The target was Mini-ribonuclease 3 from Pumilibacter.

Target sequence: MICENVNAFNSVTLAYIGDAVFSLYVRTRIALSAQYRTAELNSRVNKYVKATAQSAMLEKISALLTEEEADVVRRGRNCHTPAKAKNTGLMDYKRATALEALFGWLYLKGDTERLERLEALCMEAIQ

Starting binder sequence: GVASIIRTIIVILAEDFIEMVASKKFAGDEEDLYLMERRYERARAILKQNGLDDLADKLDKAYNQ

This is the structural model for those sequences.
Amino acid sequence: MICENVNAFNSVTLAYIGDAVFSLYVRTRIALSAQYRTAELNSRVNKYVKATAQSAMLEKISALLTEEEADVVRRGRNCHTPAKAKNTGLMDYKRATALEALFGWLYLKGDTERLERLEALCMEAIQ
Amino acid sequence: GVASIIRTIIVILAEDFIEMVASKKFAGDEEDLYLMERRYERARAILKQNGLDDLADKLDKAYNQ
């Protein structure tokens, strides 16, 4: 799907979609590497989709972002934070949300090649 | 339009999440439980932002049982 006015969506919506997008990518990569029982597959996927991991991923790819992508990240970092986020650390939550918003933005924009490149770099960043 | 498609995606993802939560008992370390809580809070917020309060109520019931 291609959306010509993807910048009209708020960061919570973008991050909501981006969580699903990145989770699918990660699950696919791990499932193609070996056969795992469902619980072990989920455990391995969670290593990449938890807030602390995504915060580190964002830091590692920050220098590679275009100006437009960096704007998406900045908006995502600044969106509303739920009260319970204090348990994970506010910065990690905000940075993880920003990364997910970037993935959702690229997905809705239809920039499949750029999305896959950044996803791959993110997984490599925490191996 | 695009806004209508995005709303449909929001509904589909939320219904899938609600079904998963209602049908399975989650066990894991603290980070696994925190990931589920993060997803719950975000799904709830986006449902309310889009006027989907009935679906948000279903989510609350499934998650807090």

All structures and effects described here were predicted by computation, and none was measured by experiment.

The predicted affinity of the Arg42Lys variant, set against the starting design as baseline, came out behind. The edit kept a positive charge in the binder's second helix but replaced the guanidinium group with an amine. Neither design could be placed reliably on the target, so no contact explained the difference.

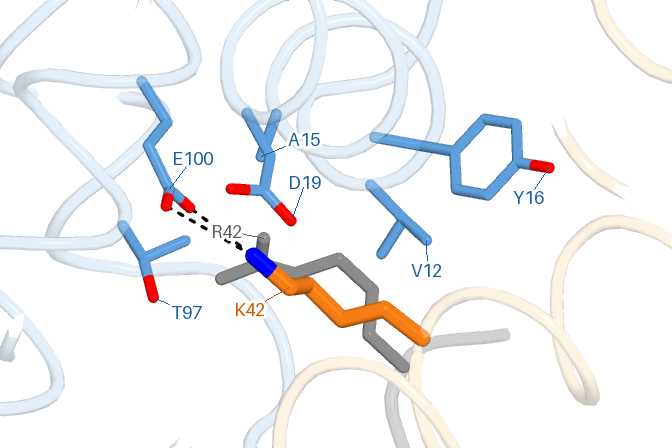
Arg42Lys near target Tyr16, Asp19 and Glu100, with the old side chain in gray, the new one in orange and target residues in blue. Each close-up shows one of several predicted models, with close polar atoms joined by dashes; the description keeps to bonds found in a majority of the models.

The Arg39Trp variant probably bound the target less well than the baseline. A bulky aromatic side chain replaced a flexible, charged one in the second helix. The binding position remained uncertain, and the edit was dropped.

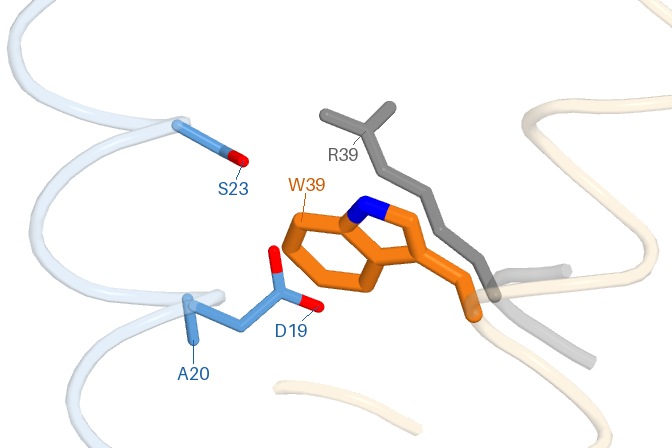
Arg39Trp near target Asp19, Ala20 and Ser23, with the old binder laid onto the new pose.

The paired edits Ile5Thr and Arg42Gln had an unfavorable predicted effect on binding. One made the first helix more polar, and the other removed a charge from the second. With no dependable model of the complex, the loss could not be traced to either.

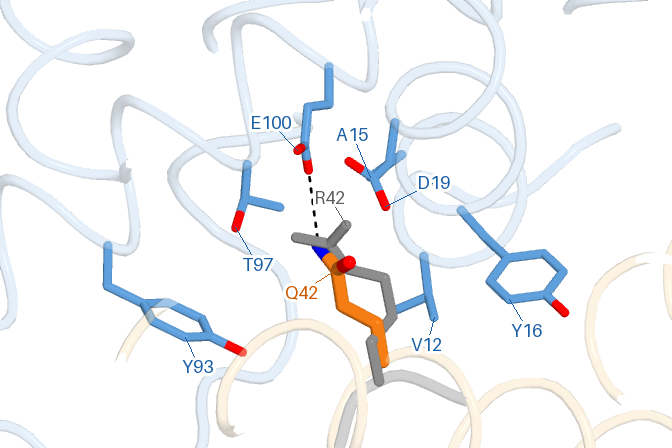
Arg42Gln near target Tyr16, Asp19, Tyr93 and Glu100.

Between the baseline and the variant carrying Arg39Tyr and Glu41Asn, the better predicted binder was the baseline. Both edits exchanged charged residues of the second helix for neutral ones. The complex again lacked a settled arrangement, and the starting design was retained.

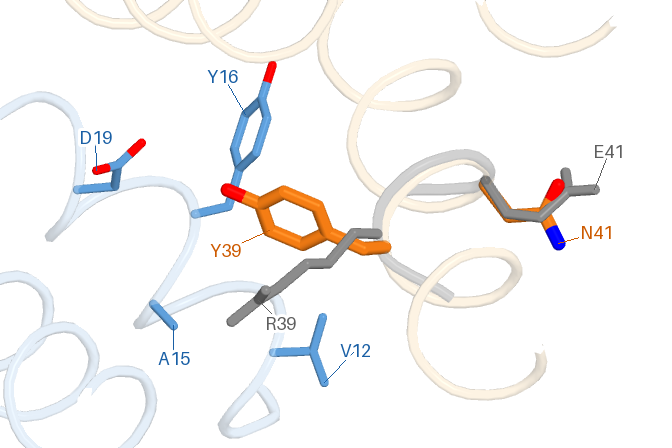
Arg39Tyr and Glu41Asn with target Val12, Ala15, Tyr16 and Asp19, the old binder laid onto the new pose.

The computed affinity of the Ile6Val variant came out ahead of the baseline's. The binder now took up a well-defined position, with Val6 of its first helix resting against target Phe9 and Leu108. Valine is one carbon smaller than isoleucine and may have fitted this hydrophobic patch more easily, although there was no reliable earlier complex for comparison. This variant became the baseline.

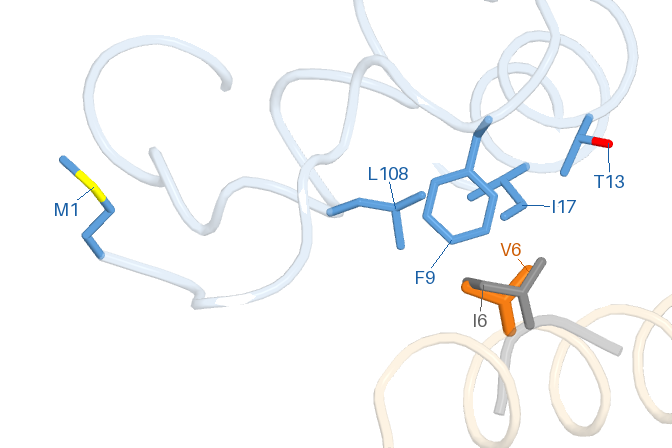
Ile6Val near target Phe9, Thr13, Ile17 and Leu108.

The Asp29Glu variant probably bound about as well as the baseline. Neither acid made a lasting contact with the target from this binder loop. Elsewhere, binder Glu41 met target Pro82, while binder Tyr34 left target Thr88 and binder Arg42 lost a hydrogen bond to the backbone of target Ala15. These shifts brought no net benefit, and the edit was not kept.

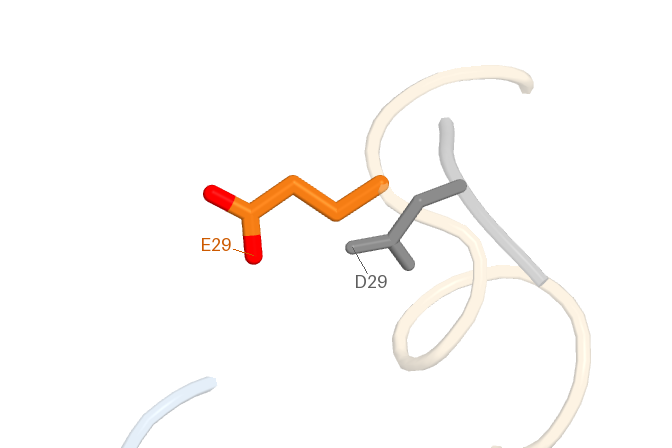
Asp29Glu, with no target residue close enough to be drawn.

The Arg39Tyr edit, made alone, was strongly unfavorable for predicted binding. In the baseline, binder Arg39 formed a salt bridge with target Asp19 and a hydrogen bond to target Ser23. With tyrosine there, the binder could no longer be placed with confidence. A neutral ring cannot supply a countercharge to aspartate, which suggested that the arginine helped to anchor the second helix.

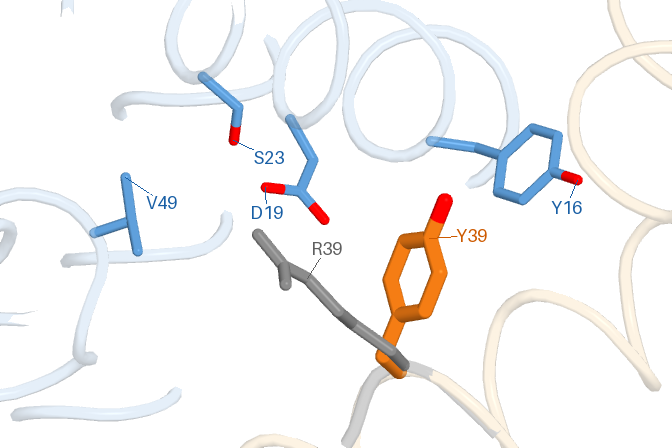
Arg39Tyr near target Tyr16, Asp19, Ser23 and Val49, with the variant laid onto the earlier design's pose.

Of the baseline and the Tyr34Ala variant, the better predicted binder was the variant. Tyr34, in the binder's second helix, had lain against target Asn87 and Thr88, whereas alanine only grazed Thr88. The contacts alone did not explain the gain. The ring may have crowded this polar stretch of the target, and alanine also favors helix formation. The edit was carried forward.

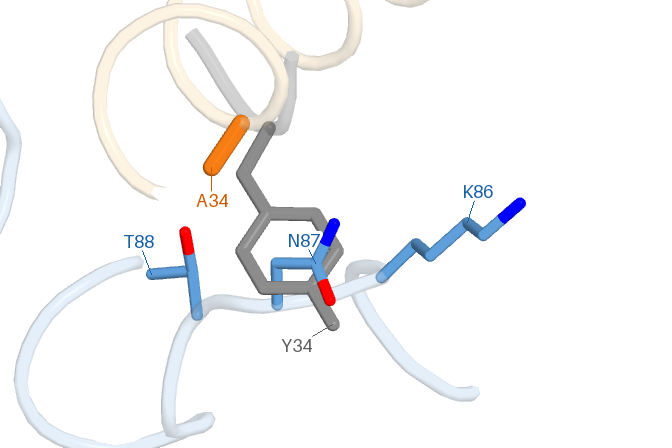
Tyr34Ala near target Lys86, Asn87 and Thr88.

The modelled affinity of the Ala27Ser variant came out level with that of the baseline. This binder loop position had no persistent contact with the target, with or without the added hydroxyl. Binder Ala43 did settle against target Tyr16, but without an evident advantage, and the baseline stood.

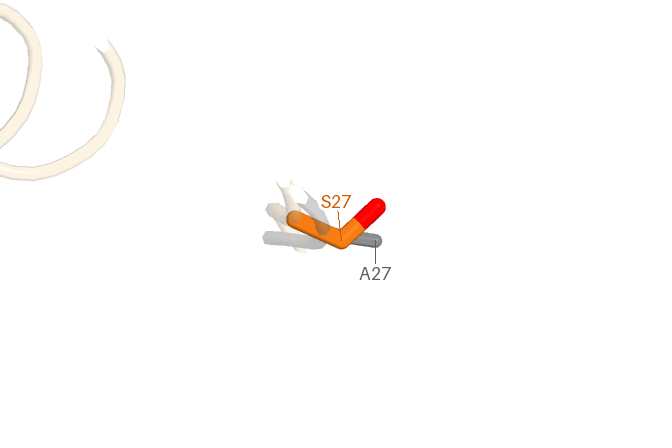
Ala27Ser, with no target residue within drawing range.

The Glu31Asn variant probably bound the target about equally well. Glu31, in the binder's second helix, had packed against target Lys50 and formed a salt bridge with it. The shorter, neutral asparagine scarcely reached the lysine, and binder Ile5 also lost contact with target Met1. The salt bridge thus appeared to contribute little, as is common for charge pairs exposed to water. Glu31 was retained.

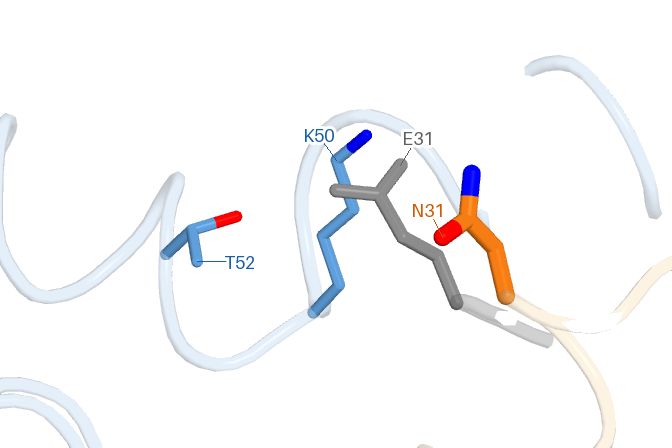
Glu31Asn near target Lys50 and Thr52.

The Val2Ser edit had a favorable computed effect on binding. At the start of the binder's first helix, valine had packed against target Cys3 and Phe9. Serine kept the Cys3 contact and traded the other for a hydrogen bond to the backbone of target Glu4. A small polar residue plausibly suited the available backbone groups of this loop. In addition, binder Ile9 gained contact with target Ile17 and binder Ala43 with target Tyr16, while binder Ile5 parted from target Met1. The variant became the baseline.

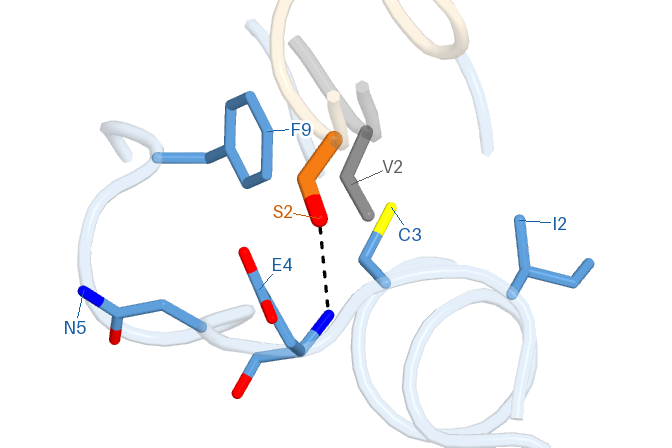
Val2Ser near target Ile2, Cys3, Glu4 and Phe9.

Of the baseline and the Ala43Phe variant, the better predicted binder was the baseline, by a wide margin. The methyl group of Ala43, in the binder's second helix, had sat against target Tyr16. With phenylalanine, the complex lost its defined arrangement. The likely reason was that the helix approached the tyrosine too closely to admit another ring.

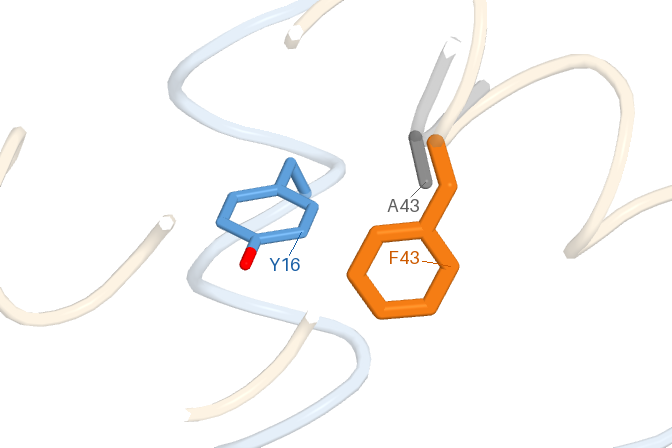
Ala43Phe beside target Tyr16.

The predicted affinity of the variant combining Ile5Val and Leu35Phe came out far behind the baseline's. Binder position 5 only brushed target Ile2 in either form. In the second helix, Leu35 had packed against target Asn46 and Val49, but phenylalanine kept only Val49. Binder Arg42 gained a salt bridge with target Asp19 and lost its bond to the target Ala15 backbone, and binder Ala43 left target Tyr16. The rigid ring may have displaced the helix, though neither edit was tested alone.

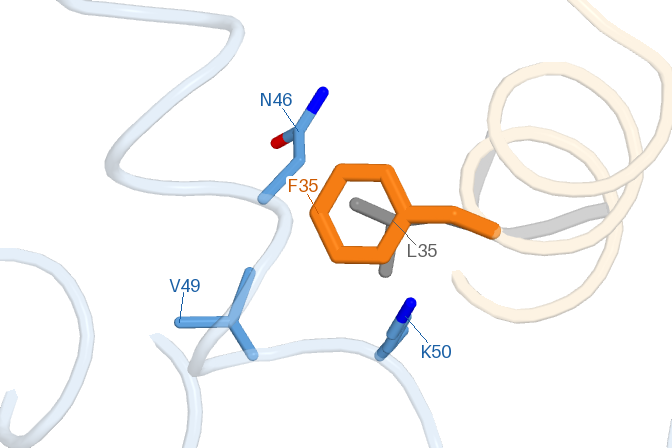
Leu35Phe near target Asn46, Val49 and Lys50.

The Arg42His variant probably bound much less well than the baseline. Binder Arg42 had stretched along target Val12, Ala15 and Tyr16, hydrogen-bonded to the Ala15 backbone and formed a salt bridge with target Glu100. Histidine instead hydrogen-bonded to target Tyr93 and Thr97 and packed on the latter. The first helix was affected too: binder Ser2 lost its bond to target Glu4, and binder Ile9 moved from target Ile17 to Met1. Since lysine had also fared worse here, the site seemed to need arginine's reach and guanidinium group as well as its charge.

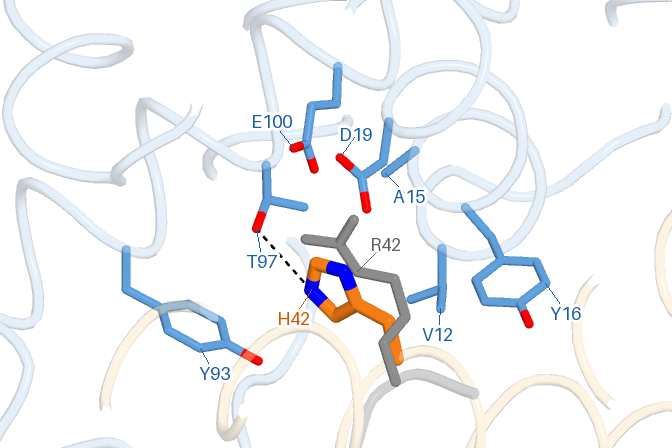
Arg42His near target Val12, Ala15, Tyr16, Tyr93, Thr97 and Glu100.

Together, Phe17Leu and Leu35Ile were favorable for predicted binding. Position 17, in the binder's first helix, had no stable target contact before or after. Binder Ile35 preserved leucine's packing on target Asn46 and Val49 and extended it to Lys50, suggesting that a compact aliphatic side chain suited this surface.

Other contacts shifted as well. The backbone of binder Ile10 hydrogen-bonded to target Tyr16, and binder Leu13 reached target Ile17. Binder Arg42 exchanged its bond to target Ala15 for a salt bridge with target Asp19, and binder Ile46 left target Thr13. The gain could not be assigned to either edit, and both entered the baseline.

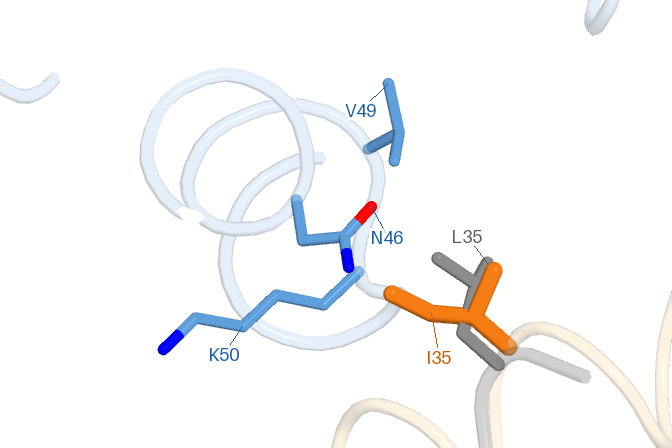
Leu35Ile near target Asn46, Val49 and Lys50.

Between the baseline and the Arg39Lys variant, the baseline was expected to be by far the better binder. Lysine preserved the salt bridge with target Asp19 but lost the hydrogen bond to target Ser23. Binder Leu13 also left target Ile17, and new contacts of binder Glu37 with target Lys84 and binder Ile46 with target Thr13 did not compensate. Charge alone therefore seemed insufficient. Arginine's broad guanidinium group could engage Asp19 and Ser23 at once, which may explain why lysine and the aromatic replacements all fared worse.

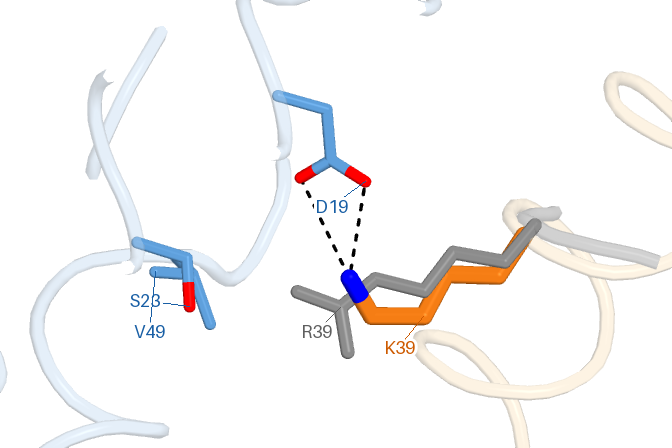
Arg39Lys near target Asp19, Ser23 and Val49.

The computed affinity of the variant carrying Glu31Asp and Asp32Glu came out ahead of the baseline's. The edits interchanged neighboring acids in the second helix without altering the net charge. Binder Asp31 maintained the packing and salt bridge with target Lys50, while binder Glu32 only skimmed target Asn46, to which Asp32 had hydrogen-bonded. These local changes did not account for the gain, but a new hydrogen bond from binder Arg38 to target Thr97 may have contributed. The edits were kept as a pair.

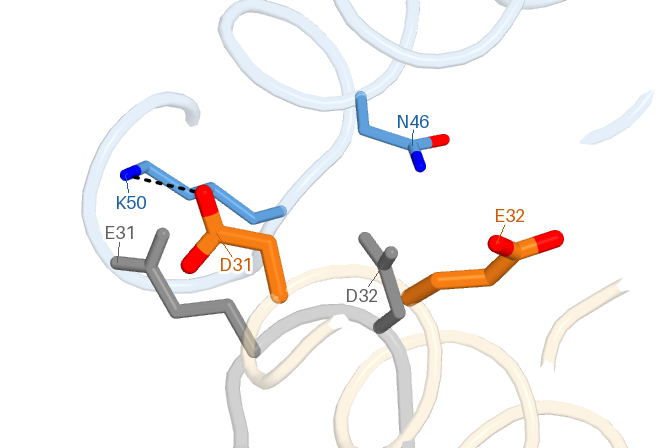
Glu31Asp and Asp32Glu near target Asn46 and Lys50.

The Ala45Ile variant probably bound about as well as the baseline. Ala45, in the binder's second helix, had made no regular contact, and isoleucine only lightly touched target Val12 and Pro82. Binder Ile46 gained packing on target Thr13 and binder Gln49 a hydrogen bond to target Asn10, but binder Ala43 left target Tyr16. The gains and the loss apparently balanced, and the edit was not kept.

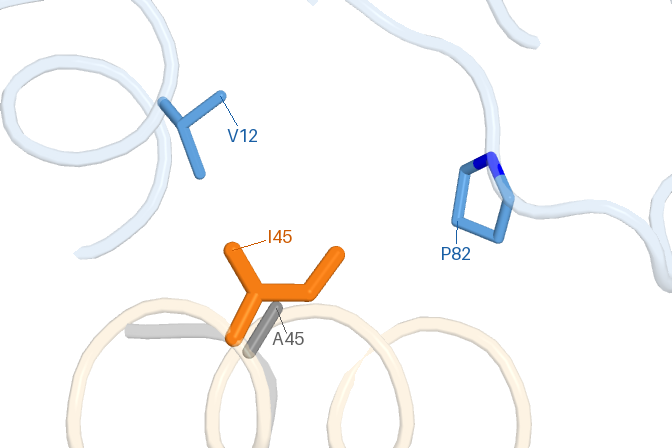
Ala45Ile near target Val12 and Pro82.

The best design overall carried Val2Ser, Ile6Val, Phe17Leu, Glu31Asp, Asp32Glu, Tyr34Ala and Leu35Ile. It was predicted to bind far better than the starting design, and its interface was modelled with confidence.

Final binder sequence: GSASIVRTIIVILAEDLIEMVASKKFAGDEDELAIMERRYERARAILKQNGLDDLADKLDKAYNQ

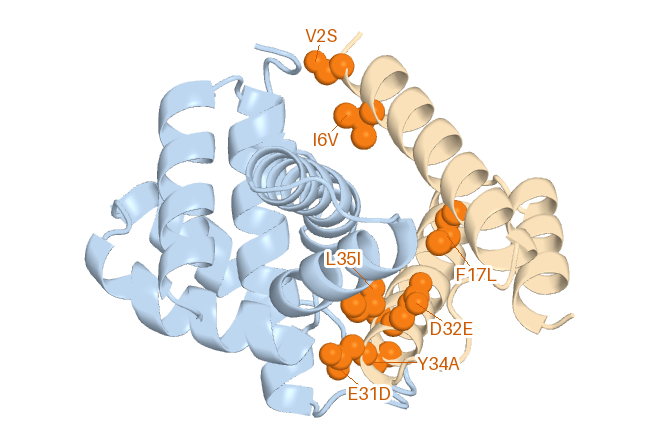
The whole final complex, with the target in pale blue, the binder in pale orange and the side chains that differ from the start as orange spheres.

For this target, the predictions favored a set of binder arginines facing an acidic patch. Arg39 paired with target Asp19 and hydrogen-bonded to Ser23, while Arg42 lay along target Val12, Ala15 and Tyr16 and paired with Asp19 and Glu100. Every variant that replaced either arginine fared worse. Arg38, which was never varied, engaged target Tyr93, Thr97 and Glu100.

Around these charges, the models favored closely fitting aliphatic side chains. Binder Ile10, Leu13, Ala43 and Ile46 surrounded target Tyr16, which also hydrogen-bonded to the binder backbone at Ile10 and Ala14. Binder Val6 met target Phe9 and Leu108, Ile9 met target Ile17, and Ile35 covered target Asn46, Val49 and Lys50. Polar contacts completed the interface: binder Ser2 with the backbone of target Glu4, binder Glu37 with target Asn87, and an apparently dispensable salt bridge from binder position 31 to target Lys50.

The edits tried at binder positions 27, 29 and 45 made little predicted difference. The predictions argued against aromatic side chains at binder positions 34, 39, 43 and possibly 35, and against treating lysine as a substitute for arginine at 39 or 42.